Nanobody variants against a bacterial GCN5 N-acetyltransferase

The target is a bacterial GCN5 N-acetyltransferase.

Target sequence: MSYQIRPFRPADTQGVVDLIIPIQQGEFGVPVTLQDQPDLLDIENFYQRQGGFWVAEAEGRIIGSIALIRFGTAQAALRKMFVAAPWRGRAHGVGQALLETLLAQARAQGIVEITLGTVEILRAACRFYEKNGFVAVAKADLPPAYPRMAVDTLFYQLRLS

Starting nanobody (VHH), numbered sequentially along the chain: QVQLQESGGGLVQPGGSLRLSCAASGFTSNDIGSSWVRQAPGEGREWVSVIRHDGEFTYYVDSVKGRFTIARDNVKNTLYLLMDSLKSDDTAVYYCAKVERRGLFGWTEYWGQGTQVTVSS

Predicted structure:
């Protein structure tokens, strides 16, 4: 089975919604709707103009996503990291390929520091970030301009240089 | 300032049809999208359908797929919900909502006052 990593296009909106909403509602058990996430309706302005949004595509379907948002001259946030359940794990490497694509583009844009927030119950995501060199940081040590989500209770950073 | 006014609700038999309208003022270049939300007595709000500002993307919850159609007329600044094959479970107050981008990372929601839809046997 093969997949491609590429930038988001407006025609992908349905595929991205079909990836993200079932994961949030079904797997995470979080009662969020598309209306709670209007950024998914305007990915160009919320993500692509601020850094980037990439998708993994297989068999005509969107099976993964990742986003980069610049918030400082050399600082960015990582968001919207999702992989469809059948495509997870080392056998496919989708999460790793998405992250490596984001990191290459972050370096090309002059980003030296990437910050992300998450919640403790997403332990697999935390292990993935730690394996890739992200280091846990305290909320008090976050960059002042970091666009923090109120729900996030854990934070990680990666220095690129 | 965005203002929203719903109309077109009423009493209808099961299997019947209704068209809801939402007149909007203050459309801007910051428009992200619009939606219909319903609330039955004693229940929480349920997002029914969403349409992106350009009309090129729509989304429906499973319970209304194939029965409801969201549409917008950007010339008249009006949002529509065409409801077919209505069921008693569709009885609710229907609200229209509009979302506009605010700054680089945020948005603002605007809400109408709602219109009652009653499907009675």
């Amino acid at each position: 089975m093969s997949y491609q990593i590429r930038p988001f296009r407006p025609a992908d909106t349905q595929g991205v919604v079909d990836l993200i909403i079932p994961i949030q509602q079904g797997e995470f058990g979080v009662p969020v709707t598309l209306q709670d996430q209007p950024d998914l309706l305007d990915i160009e302005n919320f993500y692509q103009r601020q850094g980037g949004f990439w998708v993994a595509e297989a068999e005509g379907r969107i099976i993964g996503s990742i986003a980069l948002i610049r918030f400082g001259t050399a600082q960015a946030a990582l968001r919207k990291m999702f992989v469809a359940a059948p495509w997870r794990g080392r056998a496919h490497g989708v999460g790793q390929a998405l992250l490596e694509t984001l990191l290459a583009q972050a370096r090309a844009q002059g980003i030296v520091e990437i910050t992300l927030g998450t919640v403790e119950i997403l332990r697999a995501a935390c292990r993935f970030y730690e394996k890739n060199g992200f280091v846990a940081v305290a909320k008090a040590d976050l960059p002042p301009a970091y666009p923090r989500m109120a729900v996030d209770t854990l934070f990680y950073q990666l220095r690129l240089s | 300032q965005v203002q929203l006014q719903e109309s077109g609700g009423g009493l209808v038999q099961p299997g019947g049809s209704l068209r809801l309208s939402c007149a909007a003022s203050g459309f801007t270049s910051n428009d992200i999208g619009s939606s219909w939300v319903r609330q039955a007595p004693g229940e929480g709000r349920e997002w029914v359908s969403v349409i992106r500002h350009d009309g090129e993307f729509t989304y429906y919850v499973d319970s209304v797929k194939g029965r409801f159609t969201i549409a917008r007329d950007n010339v008249k600044n009006t949002l529509y919900l065409l409801m077919d094959s209505l069921k008693s479970d569709d009885t609710a107050v229907y609200y229209c909502a509009k979302v506009e981008r605010r700054g680089l990372f945020g948005w603002t929601e605007y809400w109408g006052q709602g219109t009652q839809v009653t499907v009675s046997s």

All structures and outcomes here are computed predictions, not laboratory measurements.

1. Problem: What happens when the binder's CDR3 takes the swap Gly106 to Lys? Solution: Predicted affinity decreases. Gly106 only grazes target Phe46, and with lysine there the binder cannot be placed reliably. The loop may need glycine's small size or backbone freedom, though the contacts do not establish this. The starting design remains the running best.

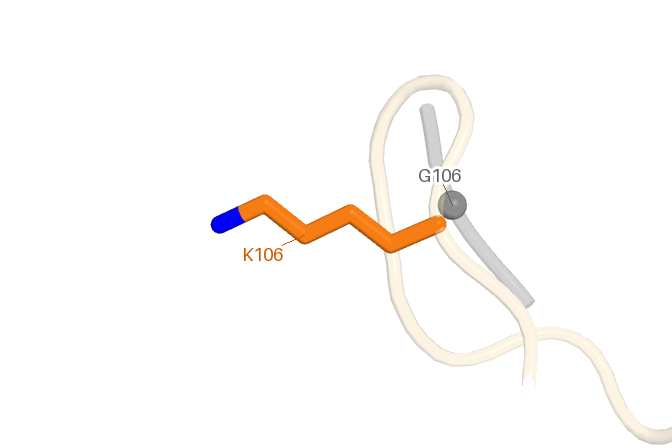
Gly106 to Lys, with no target residue near enough to draw; close-ups show the old side chain in gray, the new one in orange and target residues in blue. Throughout, dashed lines are the polar contacts of just the one model drawn; the description keeps to bonds found in a majority of the models.

2. Problem: How do two CDR3 swaps, Arg101 to Thr and Phe105 to Trp, fare together? Solution: Predicted binding is essentially unchanged. Arg101 forms a salt bridge with target Asp42 and lies against Asn45 and Phe46, whereas threonine keeps only Phe46. Phe105 rests on target Ile69 and Pro147; the larger tryptophan keeps Ile69 and trades Pro147 for Asp39, Phe46 and Tyr47. Gains and losses may cancel, but the two effects cannot be separated. Neither swap is kept.

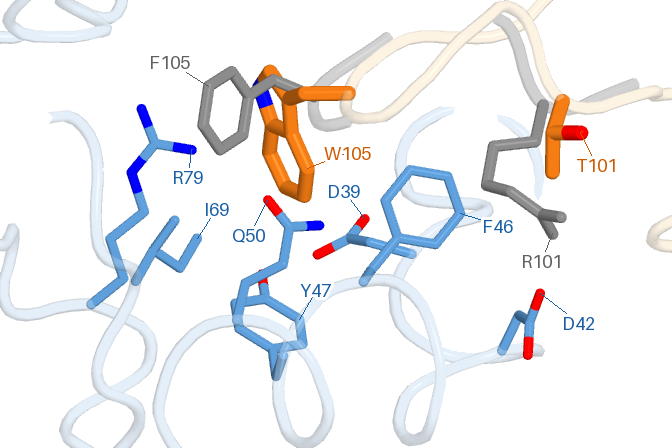
Arg101 to Thr and Phe105 to Trp, with target Asp39, Asp42, Phe46, Tyr47 and Ile69 among the residues drawn.

3. Problem: What does Leu104 to Gln do in CDR3? Solution: The variant is predicted to bind better. Leucine merely brushes target Phe46 and Gln50. Glutamine settles against target Gln50 and Ile69 and hydrogen-bonds to the backbone of Arg70. Its amide can pair with a polar backbone group as leucine's hydrocarbon cannot, which probably explains the gain. This variant becomes the running best.

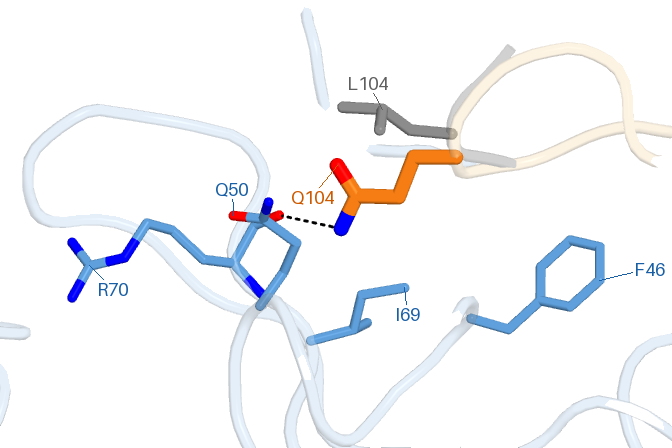
Leu104 to Gln beside target Phe46, Gln50, Ile69 and Arg70.

4. Problem: In CDR2, what follows from Arg52 to Trp? Solution: Predicted binding is greatly reduced. Arg52 hydrogen-bonds to target Thr13 and lies along Leu41, while the tryptophan variant has no dependable modelled position on the target. A broad, rigid ring seems a poor substitute for a flexible chain with a polar tip. The running best keeps Arg52.

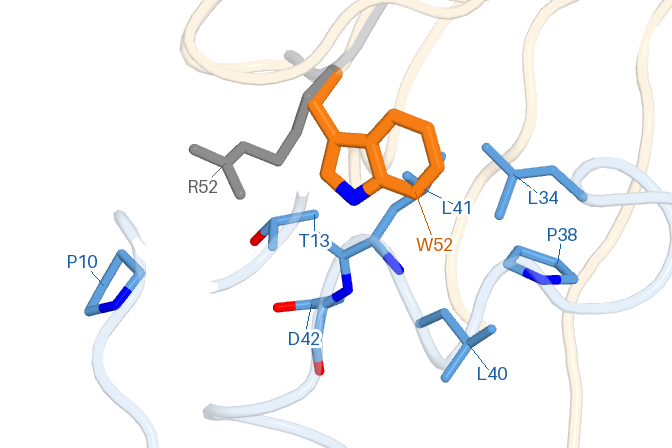
Arg52 to Trp, laid onto the earlier design's pose, with target residues including Pro10, Thr13, Leu34 and Leu41.

5. Problem: What is the effect of pairing Arg52 to Asn in CDR2 with Gln104 to Phe in CDR3? Solution: The pair is computed to be strongly unfavorable. No trustworthy complex emerges. Asparagine may be too short to reach target Thr13, and a phenylalanine side chain cannot hydrogen-bond to the backbone of target Arg70. Either swap or both could be responsible, and both are dropped.

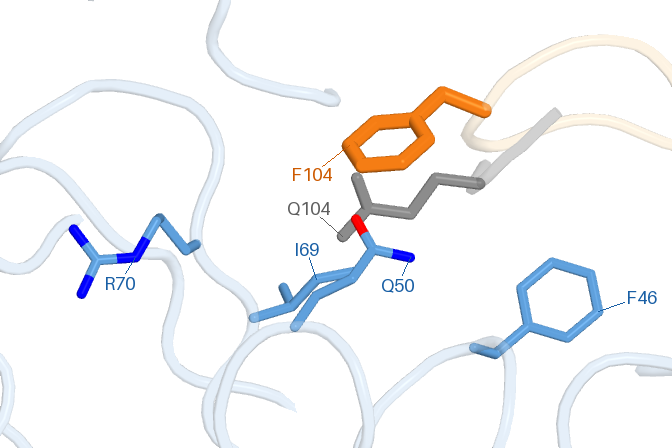
Gln104 to Phe with target Phe46, Gln50, Ile69 and Arg70.

6. Problem: How does the running best respond to Arg101 to Ile in CDR3? Solution: Predicted affinity decreases. Isoleucine still touches target Phe46 but gives up the salt bridge to Asp42 and the contact with Asn45. Binder Ile32 also loses touch with target Asp42. Leaving that acidic residue without its partner is a plausible cost, which added packing by binder Trp47 and Val50 apparently does not repay. The swap is set aside.

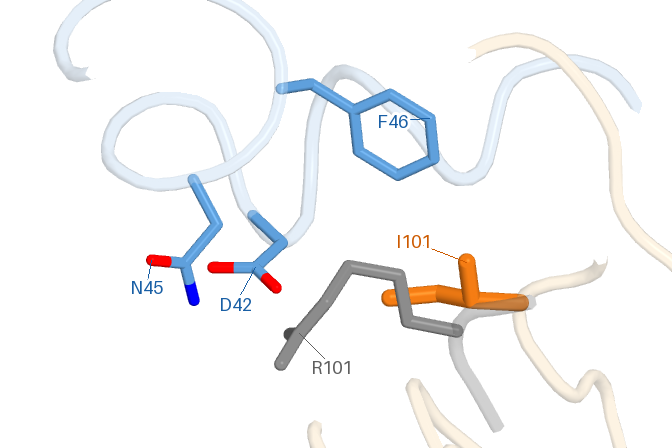
Arg101 to Ile near target Asp42, Asn45 and Phe46.

7. Problem: What comes of combining Ile32 to Trp in CDR1 with Arg52 to Leu in CDR2? Solution: This variant is predicted to bind far worse. Ile32 nestles among target Pro38, Leu41, Asp42 and Phe46, but tryptophan finds no lasting contact. The binder shifts, leaving Leu52 skimming target Gly110 and Val112, and binder Trp47, Val50 and Phe57 lose contacts with target Leu34 or Gln35. Crowding at position 32, loss of the hydrogen bond to target Thr13, or both may displace it. The running best stands.

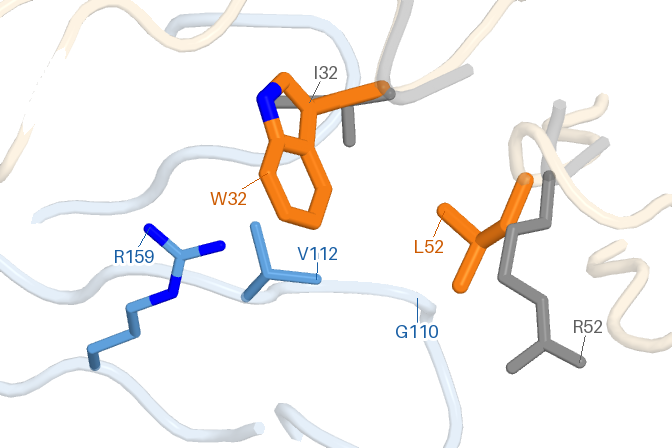
Ile32 to Trp and Arg52 to Leu, with the old binder laid onto the new pose beside target Gly110, Val112 and Arg159.

8. Problem: How does Arg101 to Leu in CDR3 compare with the running best? Solution: Predicted binding is reduced. Like isoleucine, leucine retains only target Phe46, and neither it nor binder Ile32 contacts target Asp42. Two differently branched hydrophobic side chains behave alike, suggesting that lost polar character matters more than shape. Arg101 stays in place.

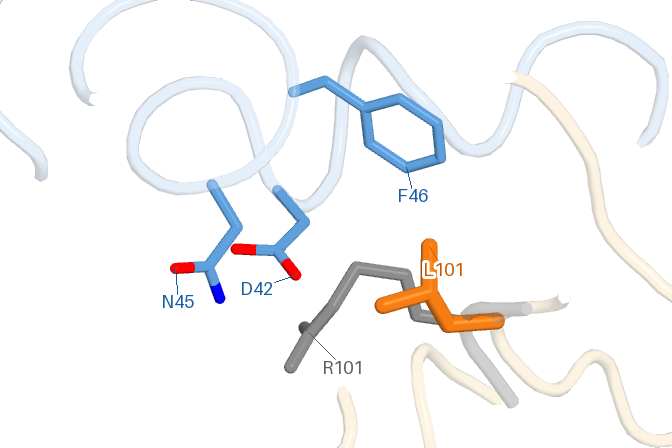
Arg101 to Leu alongside target Asp42, Asn45 and Phe46.

9. Problem: What happens with Phe57 to Leu in CDR2? Solution: Predicted affinity decreases sharply. The phenyl ring covers a patch formed by target Thr13, Gln14, Leu34 and Leu41, all in helices. With leucine, the binder's placement becomes uncertain. Hydrophobicity alone appears insufficient, perhaps because a smaller, branched side chain cannot span the patch. Phe57 is retained.

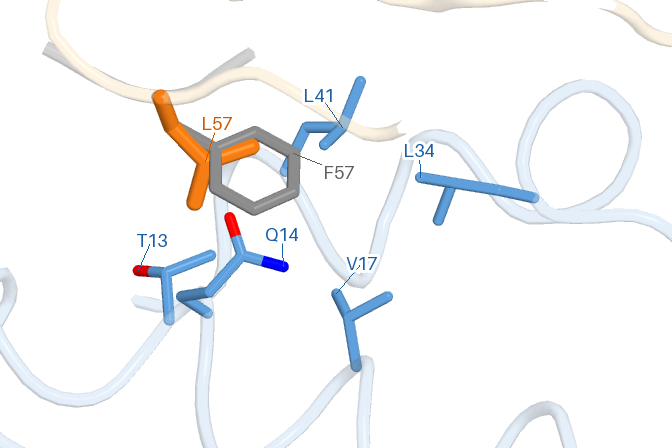
Phe57 to Leu among target Thr13, Gln14, Val17, Leu34 and Leu41.

10. Problem: What is the result of Gln104 to Arg in CDR3? Solution: The swap is computed to be highly unfavorable. Arginine preserves the hydrogen bond to the backbone of target Arg70 and forms one to Gln50, though glutamine's packing against Gln50 and Ile69 is gone. These contacts do not readily explain so large a drop; extra length or positive charge may contribute. Gln104 remains in the running best.

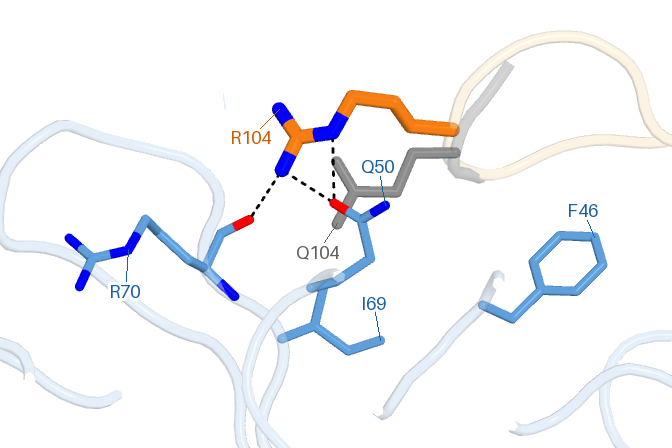
Gln104 to Arg next to target Phe46, Gln50, Ile69 and Arg70.

11. Problem: How does Trp107 to Asp in CDR3 fare? Solution: Predicted binding stays about the same. Tryptophan leans on target Pro38 and Phe46, while aspartate reaches only Pro38. Since a small acidic side chain can stand in for a large aromatic one, the ring's contact with target Phe46 seems dispensable. The running best keeps Trp107.

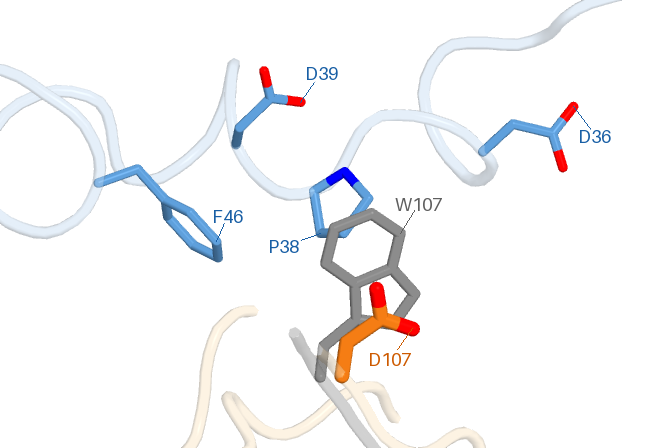
Trp107 to Asp with target Asp36, Pro38, Asp39 and Phe46.

12. Problem: What do Arg52 to Met in CDR2 and Phe105 to Tyr in CDR3 do together? Solution: The variant is predicted to bind much worse. Its arrangement on the target is unresolved. Methionine is flexible but lacks the arginine tip that hydrogen-bonds to target Thr13, and tyrosine adds a hydroxyl where Phe105 meets the nonpolar target residues Ile69, Phe71 and Pro147. Neither can be singled out as the cause, and neither is carried forward.

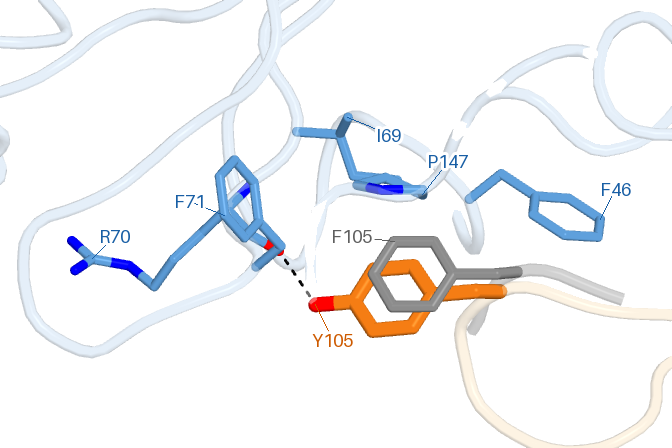
Phe105 to Tyr near target Phe46, Ile69, Arg70, Phe71 and Pro147.

13. Problem: In CDR2, what is the effect of Phe57 to His? Solution: Predicted binding is severely reduced. Histidine offers a flat ring, yet no reliable complex is obtained. Being smaller and more polar, it probably covers target Leu34 and Leu41 poorly. Together with the leucine variant, this suggests that the position needs both ring size and hydrophobicity. Phe57 stays.

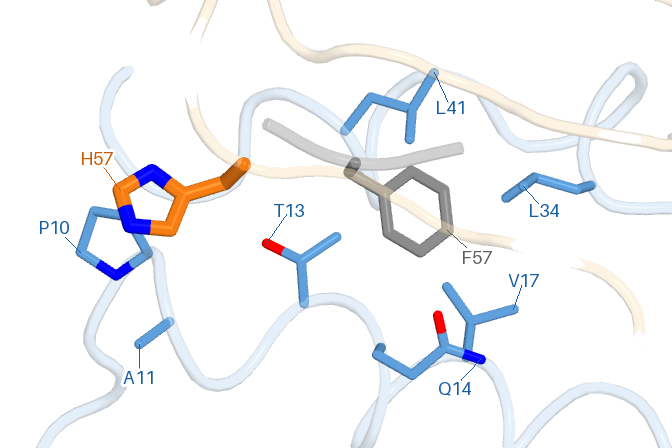
Phe57 to His, with target residues including Thr13, Gln14, Val17, Leu34 and Leu41.

14. Problem: What follows from His53 to Lys in CDR2? Solution: Predicted affinity increases. Histidine has no consistent target contact, and lysine only just reaches target Asn45. Elsewhere, binder Gln104 gains a hydrogen bond to target Gln50. The faint direct contact explains little, so the benefit may come from a subtle adjustment of the interface or from positive charge near target Asp42. Lys53 joins Gln104 in the running best.

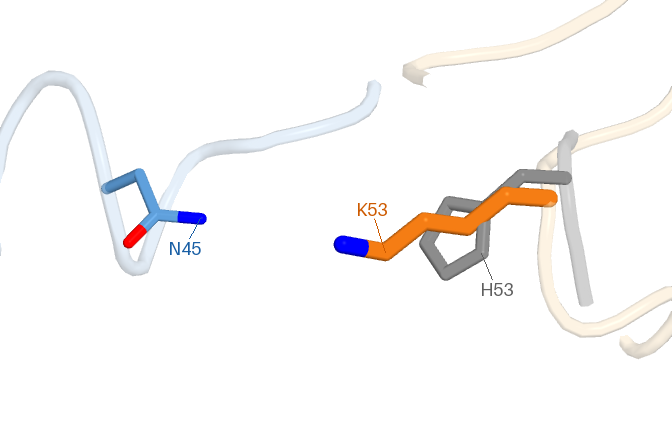
His53 to Lys beside target Asn45.

15. Problem: What does Gln104 to Gly do in CDR3? Solution: It is computed to be unfavorable. Glutamine now hydrogen-bonds to target Gln50 as well as the backbone of Arg70, whereas glycine makes only glancing contact with Gln50. Given the leucine and arginine results, a neutral polar side chain of glutamine's length appears to suit this site. The swap is not kept.

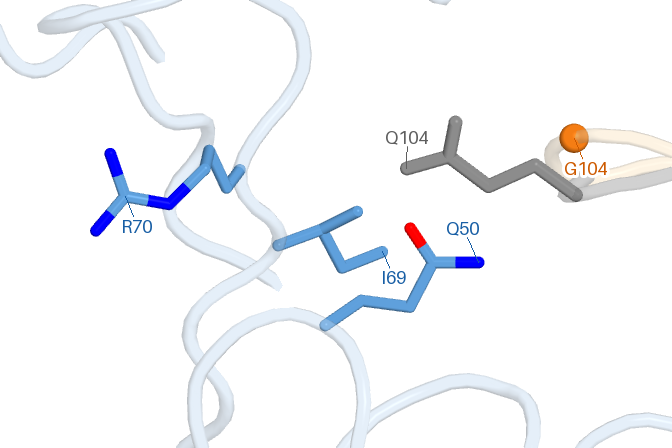
Gln104 to Gly with target Gln50, Ile69 and Arg70.

16. Problem: How does Arg52 to Leu in CDR2 fare on its own? Solution: Predicted affinity decreases steeply. In the running best, Arg52 hydrogen-bonds to target Thr13 and the backbone of Pro10 while resting against Leu41. Leucine's side chain cannot supply those bonds, and the variant has no well-defined binding position. Every replacement here, alone or paired, accompanies a large drop, which points to a need for arginine's reach and polar tip. Arg52 is retained.

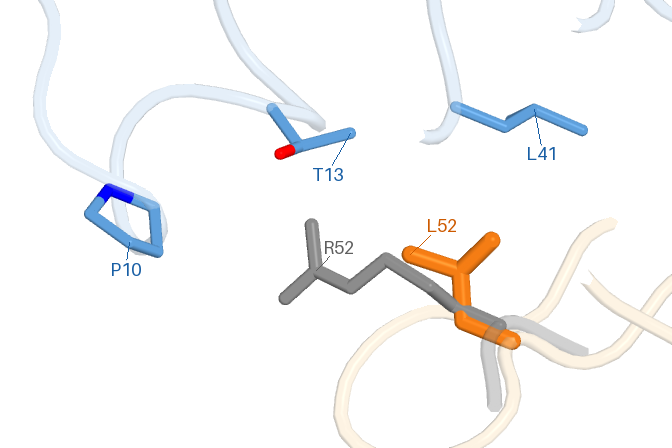
Arg52 to Leu near target Pro10, Thr13 and Leu41.

17. Problem: What happens when CDR3 takes both Val99 to Phe and Arg101 to Gln? Solution: Predicted binding is improved. Valine touches only target Pro38, while phenylalanine extends to Gln35 as well. Gln101 keeps target Phe46 but gives up Asn45 and the salt bridge to Asp42, and binder Val50 gains packing against target Leu34 and Leu41. The added packing may outweigh the lost bridge, or another binder residue may take it over; neither swap can be credited alone. Both enter the running best.

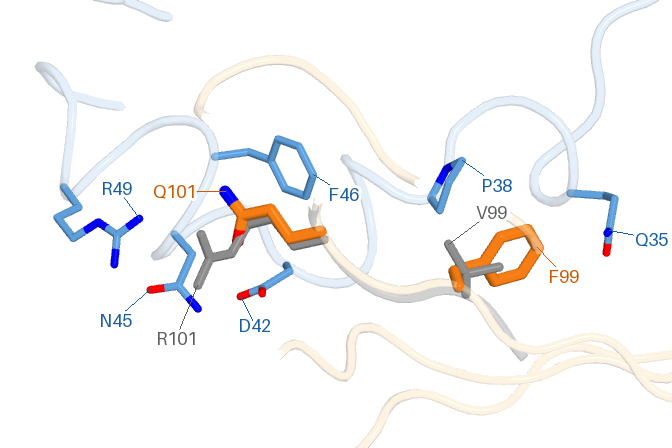
Val99 to Phe and Arg101 to Gln with target Gln35, Pro38, Asp42, Asn45, Phe46 and Arg49.

18. Problem: What is the effect of Lys53 to Leu in CDR2? Solution: The variant is predicted to bind far worse. With Arg101 gone, Lys53 now supplies the salt bridge to target Asp42. Leucine cannot, and the binder is no longer placed with confidence. This suggests that target Asp42 needs a positive partner, and may explain why losing Arg101 is tolerated when Lys53 is present. The running best keeps Lys53.

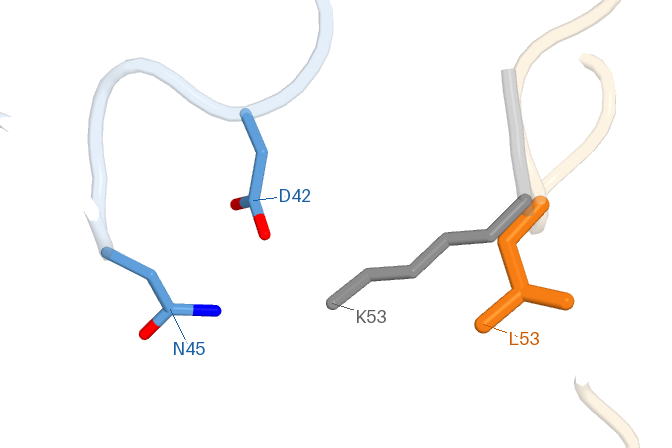
Lys53 to Leu, laid onto the earlier design's pose, beside target Asp42 and Asn45.

The best design overall is variant 17, which carries His53 to Lys, Val99 to Phe, Arg101 to Gln and Leu104 to Gln. It is predicted to bind far better than the starting design, and its interface is modelled with confidence.

Final sequence: QVQLQESGGGLVQPGGSLRLSCAASGFTSNDIGSSWVRQAPGEGREWVSVIRKDGEFTYYVDSVKGRFTIARDNVKNTLYLLMDSLKSDDTAVYYCAKFEQRGQFGWTEYWGQGTQVTVSS

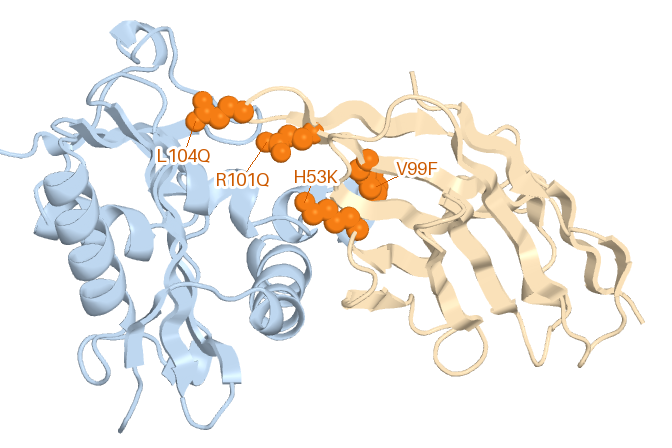
The whole final complex, with the target in pale blue, the binder in pale orange and side chains that differ from the start as orange spheres.

Against this target, the predictions favor a binder anchored through CDR2. Position 52 calls for arginine, hydrogen-bonding to target Thr13 and the Pro10 backbone. Position 57 calls for phenylalanine's hydrophobic ring over target Thr13, Gln14, Leu34 and Leu41. Target Asp42 appears to prefer a positive partner, supplied in the best design by binder Lys53.

In CDR3, the predictions favor glutamine at 104, whose neutral amide suits target Gln50 and the Arg70 backbone, and Phe99 with Gln101, tested only as a pair. Binder Ile32 and Phe105 provide hydrophobic packing, although neither is varied alone, while position 107 appears tolerant.

The predictions argue against replacing binder Arg52, putting leucine or histidine at 57, using leucine, glycine or arginine at 104, or exchanging Gly106 for lysine. They also disfavor substituting a hydrophobic side chain for whichever binder residue forms the salt bridge with target Asp42.